Engineer: An isoleucine near the end of a target helix lies at the centre of this site, beside a phenylalanine and a run of loop residues. The target is a bacterial CHAD domain-containing protein, and we start from a 66-residue helical minibinder.

Target sequence: MNNSKLPFVSFEPINKSFRAYLSMEEFILSDKDPELTIRKAVKIYENSIMEMRTFIKEIQSFRNNRKLLPALKIWQLGNAIFELQHNLNKLSLQLDGLYDHLVRDLGVKRKWLEKVIIFRRYLPDENAIPQSLNWGRCEKGTRRIAEKLRKGLPIE

Starting binder: MNELEQQIVSFLIKKLPKEQAEEFQEAVKNADNGEVTKEQSKLIQEILKAHQDELRELIKKFYESQ

Structure prediction before any mutation:
């Protein structure tokens, strides 16, 4: 058994194809009502998807208007994904199959979504992103560019 | 399973009726292997909740012994 597969307690939202896992210790120490916790998690997910769809519409608008897409817009989408995970973690939940859920519910390509997540993961500070930086510059070598921006290094 | 989880399971097996203990052990085994059913997960939750006060004391003593 590996450490990433210790799901002694799992919740499955009635209306979604995702699972949340809770260790025995977390469940025993918590006063949480499992049904209420699942309903909160579903609501958090639904609200996050609505926000992410708004960001995706903005991103599509740049392409539709033949404007260069700012890297900051991609960062904001990635940040919304991290906030989703953070809000679920406050409930002691982990979303199984996050990429599959987001690909389905946002209607995006998996490899593109991976780059969105990588960019935010290695660049936690929004202020390190120049407003003039375009996403097209970041699509090749996304991790390397995010790390350079975080460190204040040239992205040449 | 980690050491704390092993102590929790051992404690419960001793307190549960034989039939329920066997069901619990199978459910925990399947959960540990990532093969737990929704029904088995619910069984684990019900049993943990029913003994919650005793288990909280067990967890407290476990960490005090560390």
């Amino acid at each position: 058994m590996n450490n990433s597969k210790l799901p002694f307690v799992s919740f499955e939202p009635i209306n979604k194809s995702f699972r949340a896992y809770l260790s025995m210790e977390e469940f025993i120490l918590s006063d949480k009502d499992p049904e209420l916790t699942i309903r909160k998690a579903v609501k958090i997910y639904e609200n996050s998807i609505m926000e992410m769809r708004t960001f995706i519409k903005e991103i599509q608008s740049f392409r539709n208007n033949r404007k260069l897409l700012p890297a900051l817009k991609i960062w904001q989408l990635g940040n919304a994904i991290f906030e989703l995970q953070h809000n679920l973690n406050k409930l002691s939940l982990q979303l199984d199959g996050l990429y599959d859920h987001l690909v389905r519910d946002l209607g995006v390509k998996r490899k593109w979504l991976e780059k969105v997540i990588i960019f935010r993961r290695y660049l936690p500070d929004e202020n390190a992103i120049p407003q003039s930086l375009n996403w097209g510059r970041c699509e090749k070598g996304t991790r390397r560019i995010a790390e350079k921006l975080r460190k204040g290094l040239p992205i040449e | 399973m980690n050491e704390l989880e092993q102590q929790i399971v051992s404690f419960l097996i001793k307190k549960l009726p034989k039939e329920q203990a066997e069901e619990f052990q199978e459910a925990v085994k399947n959960a540990d292997n990532g093969e737990v059913t929704k029904e088995q997960s619910k069984l684990i939750q019900e049993i943990l909740k029913a003994h919650q006060d005793e288990l909280r004391e067990l967890i407290k003593k476990f960490y005090e012994s560390q």

Analyst: That is the target's Ile28, next to Phe27, and the binder meets it mainly with its third helix. All structures and outcomes here come from computation, not experiment.

Engineer: The first trial makes I44W and Q45F. Describe the predicted binding consequence or two.

Analyst: Large improvement. In helix 3, Gln45 touched the target's Val9, Phe11 and Phe27. Phe45 gives up a hydrogen bond to the Ser10 backbone but also reaches Leu22, Pro34, Thr37 and Ile38, a mostly nonpolar pocket that plausibly prefers a hydrophobic occupant. Ile44 only grazed the target's Phe8, whereas Trp44 rests on Pro7. The credit can't be divided, and both changes enter the running best.

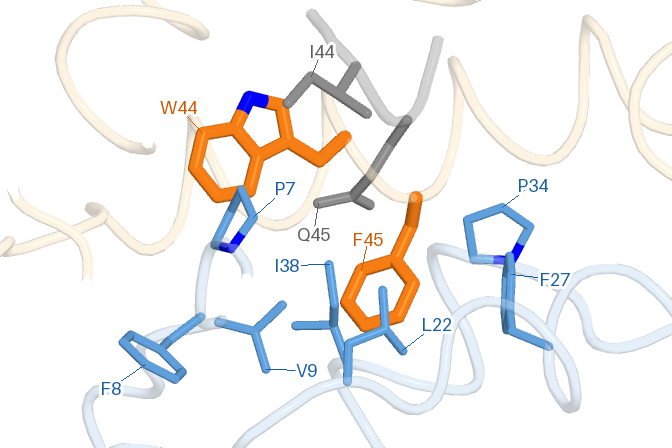
Q45F and I44W near the target's Pro7, Phe27 and Ile38, with old side chains gray, new ones orange and target residues blue. Here and below, any dashes link polar atoms that lie close in one sampled model; a bond that most other predictions lack is treated as absent in the text.

Engineer: Evaluate the effect of K42W and E46N on predicted affinity.

Analyst: It decreases sharply, with no reliable bound arrangement. In helix 3, Lys42 paired with the target's Glu35 and leaned on Ile38, while Glu46 brushed Pro34. Tryptophan cannot form that salt bridge, which may contribute. Neither change is kept.

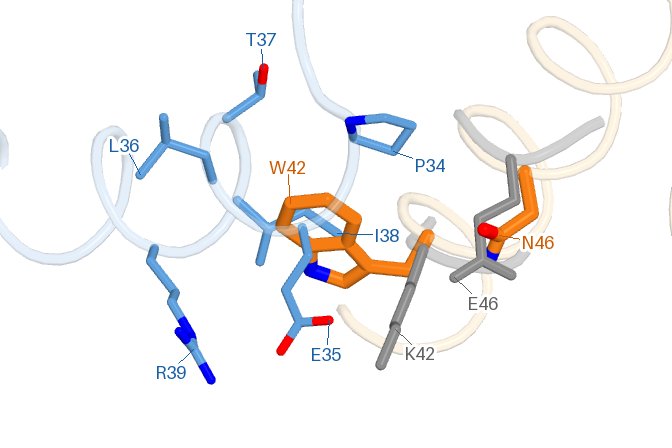
K42W and E46N, overlaid on the earlier pose, near the target's Pro34, Glu35 and Ile38.

Engineer: Tell me what I8F and F45K do to predicted affinity.

Analyst: They lower it greatly, and the binder has no dependable placement. Ile8, in helix 1, lay against the target's Met24 and Ile28. A ring might crowd that spot, and Lys45 would bring a charge into the nonpolar pocket. Both are dropped.

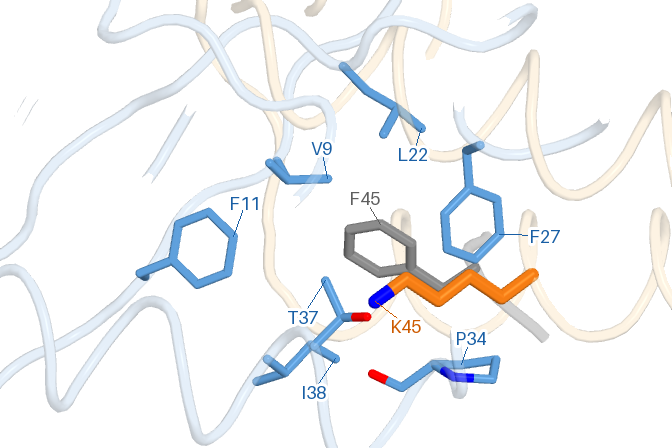
F45K, overlaid on the earlier pose, among the target's Leu22, Phe27 and Ile38.

Engineer: Evaluate W44I with Q52R: better binder, worse binder, or equivalent?

Analyst: A much worse binder, as modelled. Ile44 still touches the target's Pro7. Gln52, in helix 3, hydrogen-bonded to the backbone of the target's Ile28 and Ser30, whereas Arg52 here only rests against Ile28. The binder's Ser41 also moves its backbone bond from Ser10 to Phe8. Either change could be responsible, and the running best stands.

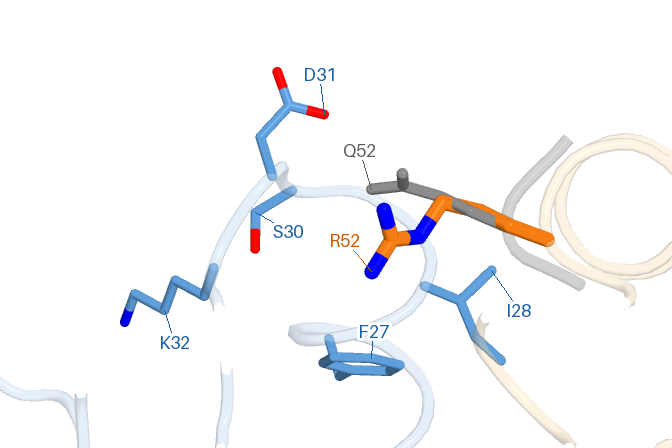
Q52R beside the target's Ile28, Ser30 and Asp31.

Engineer: Sum up the predicted consequence of E5Y and L48A.

Analyst: Steep decline, with no trustworthy pose. Glu5, in helix 1, only skimmed the target's Ser4 and Leu6. Leu48, in helix 3, covered Met24, Phe27 and Ile28, so alanine probably leaves a hydrophobic gap, though the tyrosine may contribute too. Neither goes forward.

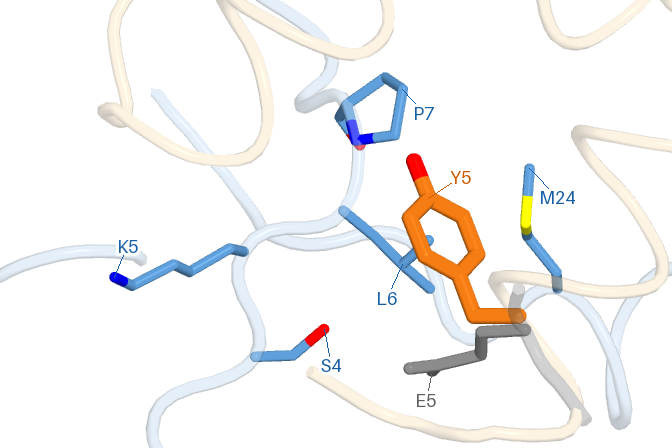
E5Y, overlaid on the earlier pose, near the target's Ser4, Leu6 and Met24.

Engineer: How do F45M and Y63K affect predicted affinity?

Analyst: It increases. Met45 lets go of the target's Val9 and Phe11 but keeps the rest of the pocket, so a ring seems unnecessary there. Near the end of helix 3, Tyr63 touched and hydrogen-bonded to the target's Glu25, and Lys63 instead offers that acid a salt bridge. The binder's unchanged Lys49 also gains hydrogen bonds to Ser30 and the Phe27 backbone. Any of these may help, and both changes join the running best.

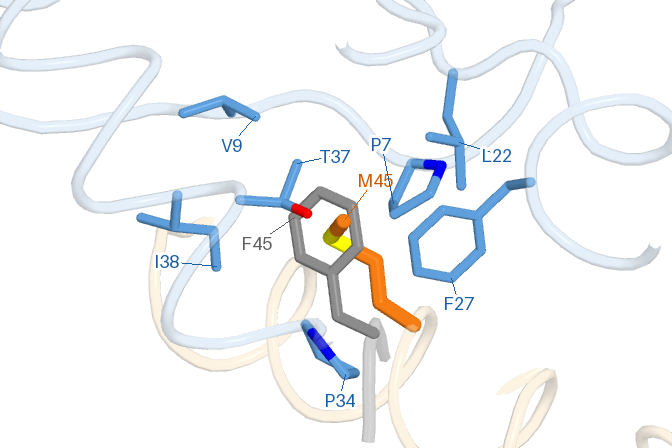
F45M among the target's Leu22, Phe27, Pro34 and Ile38.

Engineer: What do N30D and Q52R do to predicted affinity?

Analyst: They lower it substantially. The binder's position 30, in helix 2, has no lasting target contact with either side chain. Arg52 this time keeps glutamine's backbone bonds to the target's Ile28 and Ser30. The binder's Lys49 loses its bond to Phe27 and Val36 leaves Phe8, but the contacts don't clearly explain so large a drop. Both changes are discarded.

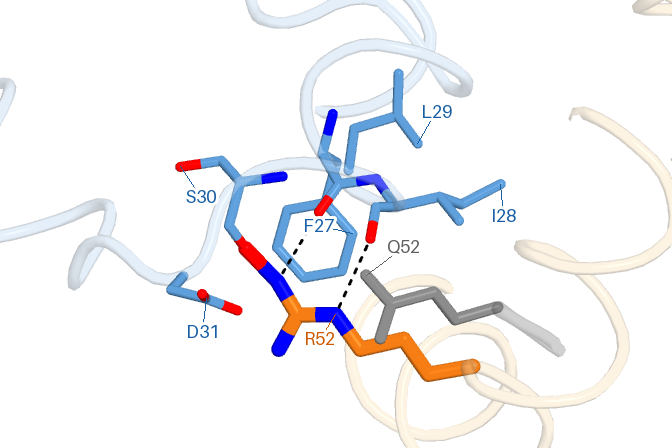
Q52R near the target's Phe27, Ile28 and Ser30.

Engineer: Is L48F with Q52R better, worse, or equivalent?

Analyst: It is expected to bind far worse. Phe48 keeps leucine's partners and adds the target's Leu22, while Arg52 adds Asp31 and a backbone bond to Lys32. However, the binder's Lys49 loses its backbone bonds to Phe27 and Ser30. Bulkier neighbours may displace it, although that would not explain every Arg52 result. The running best stays.

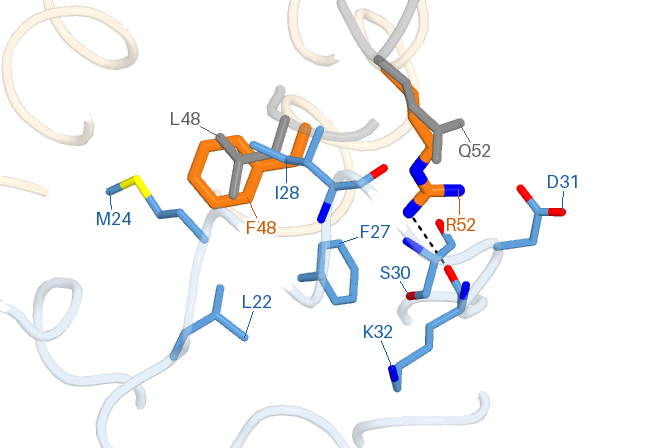
Q52R and L48F near the target's Leu22, Phe27, Ile28 and Lys32.

Engineer: Briefly, what is the predicted consequence of L55M and R56W?

Analyst: Large decline. In helix 3, Met55 touches the target's Ile28 as leucine did. Arg56 bonded to the backbone of Ile28, Leu29 and Ser30 and paired with Asp31. Trp56 lies against Ile28 and Leu29, but of those polar links it retains only the one to Ile28. Added nonpolar contact seems a poor substitute, and neither change is kept.

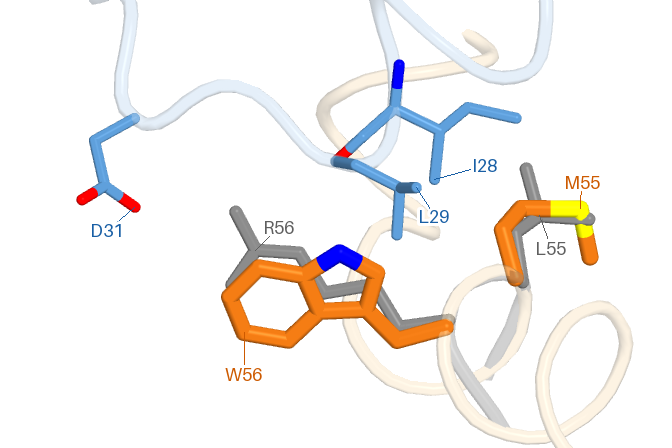
R56W and L55M near the target's Ile28, Leu29 and Asp31, with the old binder overlaid on the new pose.

Engineer: Evaluate the effect of K49A and R56K on predicted affinity.

Analyst: It decreases greatly. Lys49, midway along helix 3, bonded to the backbone of the target's Phe27, Ser30 and Lys32, whereas Ala49 only touches Pro34. Lys56 preserves the Asp31 salt bridge but none of arginine's backbone bonds. Positive charge alone therefore seems insufficient, though the two losses can't be separated. Both changes are dropped.

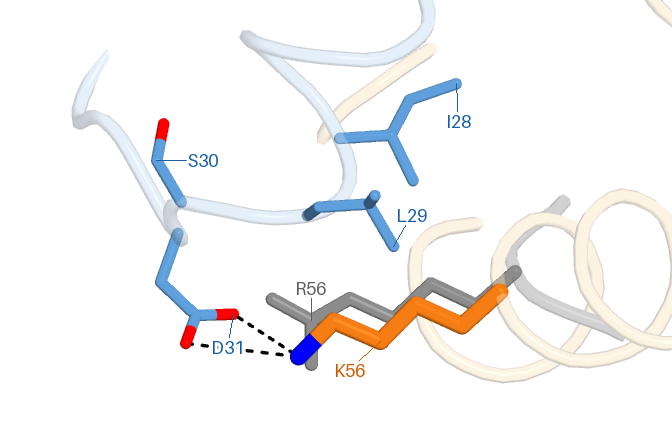
R56K beside the target's Ile28, Leu29, Ser30 and Asp31.

Engineer: Tell me what L4S and K49E do to predicted affinity.

Analyst: They lower it sharply, leaving no credible docked structure. Leu4, in helix 1, rested on the target's Glu25, and serine offers less surface. Glu49 would face backbone carbonyl oxygens with a negative charge and no hydrogen to donate. The running best is unchanged.

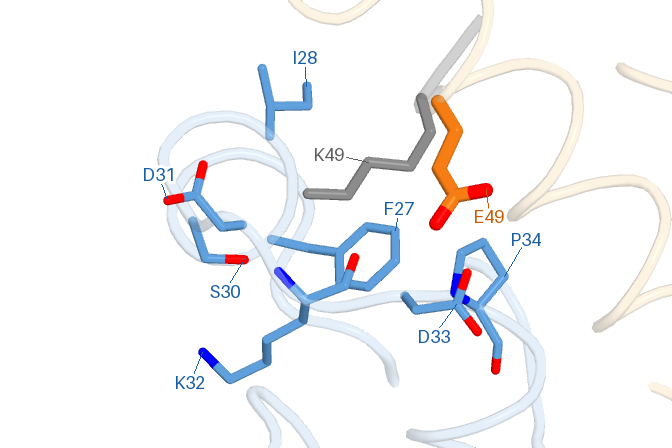
K49E, overlaid on the earlier pose, near the target's Phe27, Ser30 and Lys32.

Engineer: Evaluate L48I with K49N: better, worse, or equivalent?

Analyst: A worse binder, by prediction. Ile48 covers the target's Met24, Phe27 and Ile28, as leucine did. Asn49 still touches Phe27 and Pro34, but its hydrogen bonding shrinks to the Lys32 backbone. It can donate, yet probably lacks lysine's reach. Neither change is retained.

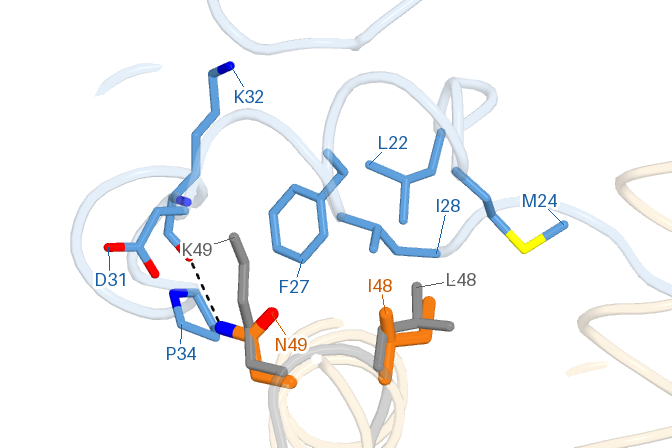
K49N and L48I near the target's Met24, Phe27, Lys32 and Pro34.

Engineer: In short, what is the predicted consequence of M45I and I59V?

Analyst: Steep decline, with the binder's position uncertain. Isoleucine branches close to the backbone and may fit the pocket less well than Met45 or Phe45. Ile59, in helix 3, touched the target's Glu25, Ile28 and Leu29, and valine shortens it. Staying hydrophobic is apparently not enough for this pair, which is discarded.

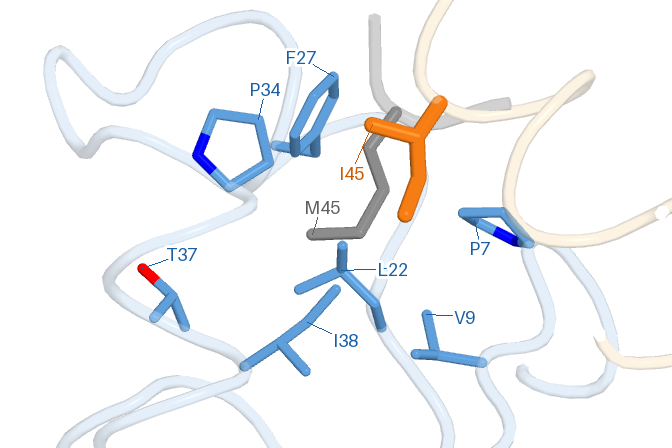
M45I among the target's Leu22, Phe27, Thr37 and Ile38.

Engineer: How do K49V and R56V affect predicted affinity?

Analyst: It decreases greatly, and no convincing complex emerges. Valine side chains can replace neither the hydrogen bonds to the target's backbone nor the salt bridge to Asp31, a likely reason. The running best keeps Lys49 and Arg56.

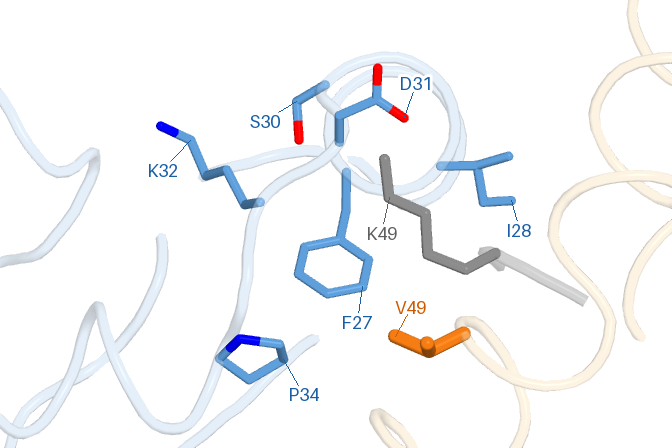
K49V, overlaid on the earlier pose, near the target's Phe27, Ser30 and Pro34.

Engineer: What do D32E and Q52E do to predicted affinity?

Analyst: They lower it. The binder's position 32, after helix 2's contact at Ala31, only grazes the target's N-terminal loop either way. Glu52 loses glutamine's backbone bonds to the target's Ile28 and Ser30, consistent with replacing a donor amide by a carboxylate. The binder's Arg56 also loses its Asp31 salt bridge. Neither change is carried forward.

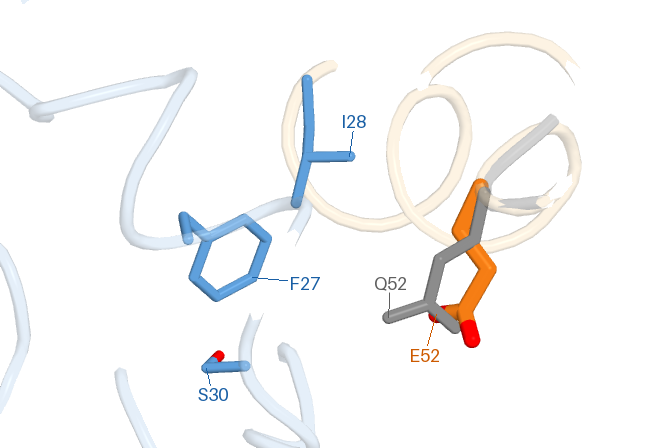
Q52E beside the target's Phe27, Ile28 and Ser30.

Engineer: Is K49D with K63H better, worse, or equivalent?

Analyst: A far worse binder in the prediction, without a reliable pose. Asp49 is short and acidic where lysine donated hydrogen bonds, and His63, usually neutral, is a less likely salt-bridge partner for the target's Glu25. Both are dropped.

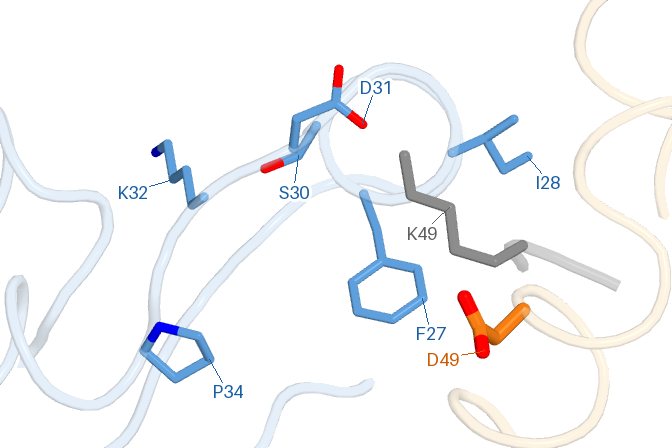
K49D, overlaid on the earlier pose, near the target's Phe27, Ser30 and Lys32.

Engineer: Which design is best overall?

Analyst: The one from the sixth trial, carrying I44W, Q45M and Y63K. Its interface is modelled with confidence, and it is predicted to bind far better than the start.

Final binder: MNELEQQIVSFLIKKLPKEQAEEFQEAVKNADNGEVTKEQSKLWMEILKAHQDELRELIKKFKESQ

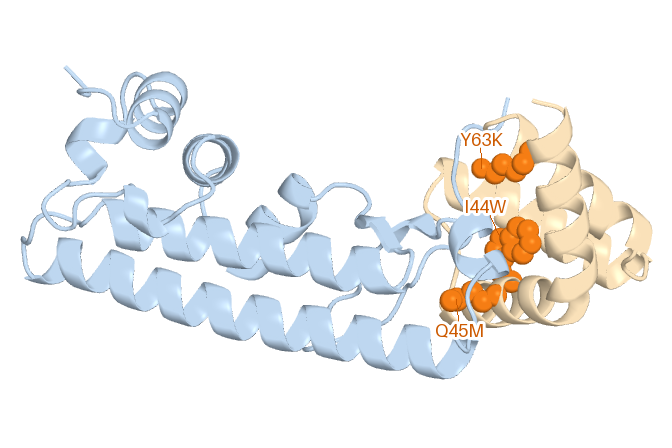
The final complex, with the target pale blue, the binder pale orange and the changed side chains at 44, 45 and 63 as orange spheres.

Engineer: What does this target want from a binder?

Analyst: Every trial pairs changes, so individual preferences are inferences. The predictions favor a helix with a hydrophobic centre: methionine or phenylalanine at binder position 45, in the pocket formed by the target's Leu22, Phe27, Pro34, Thr37 and Ile38, with Trp44 on Pro7, and Ile8, Leu48, Leu55 and Ile59 around Ile28.

Beside that centre, they favor hydrogen-bond donors, the binder's Lys49, Gln52 and Arg56, facing the target's backbone from Phe27 to Lys32. The binder's Lys42, Arg56 and Lys63 complement the target's Glu35, Asp31 and Glu25.

They disfavor charge or early branching at binder position 45, shrinking or enlarging Leu48, acids at 49 or 52, arginine at 52, and replacements for Lys49 or Arg56 that give up their backbone hydrogen bonds.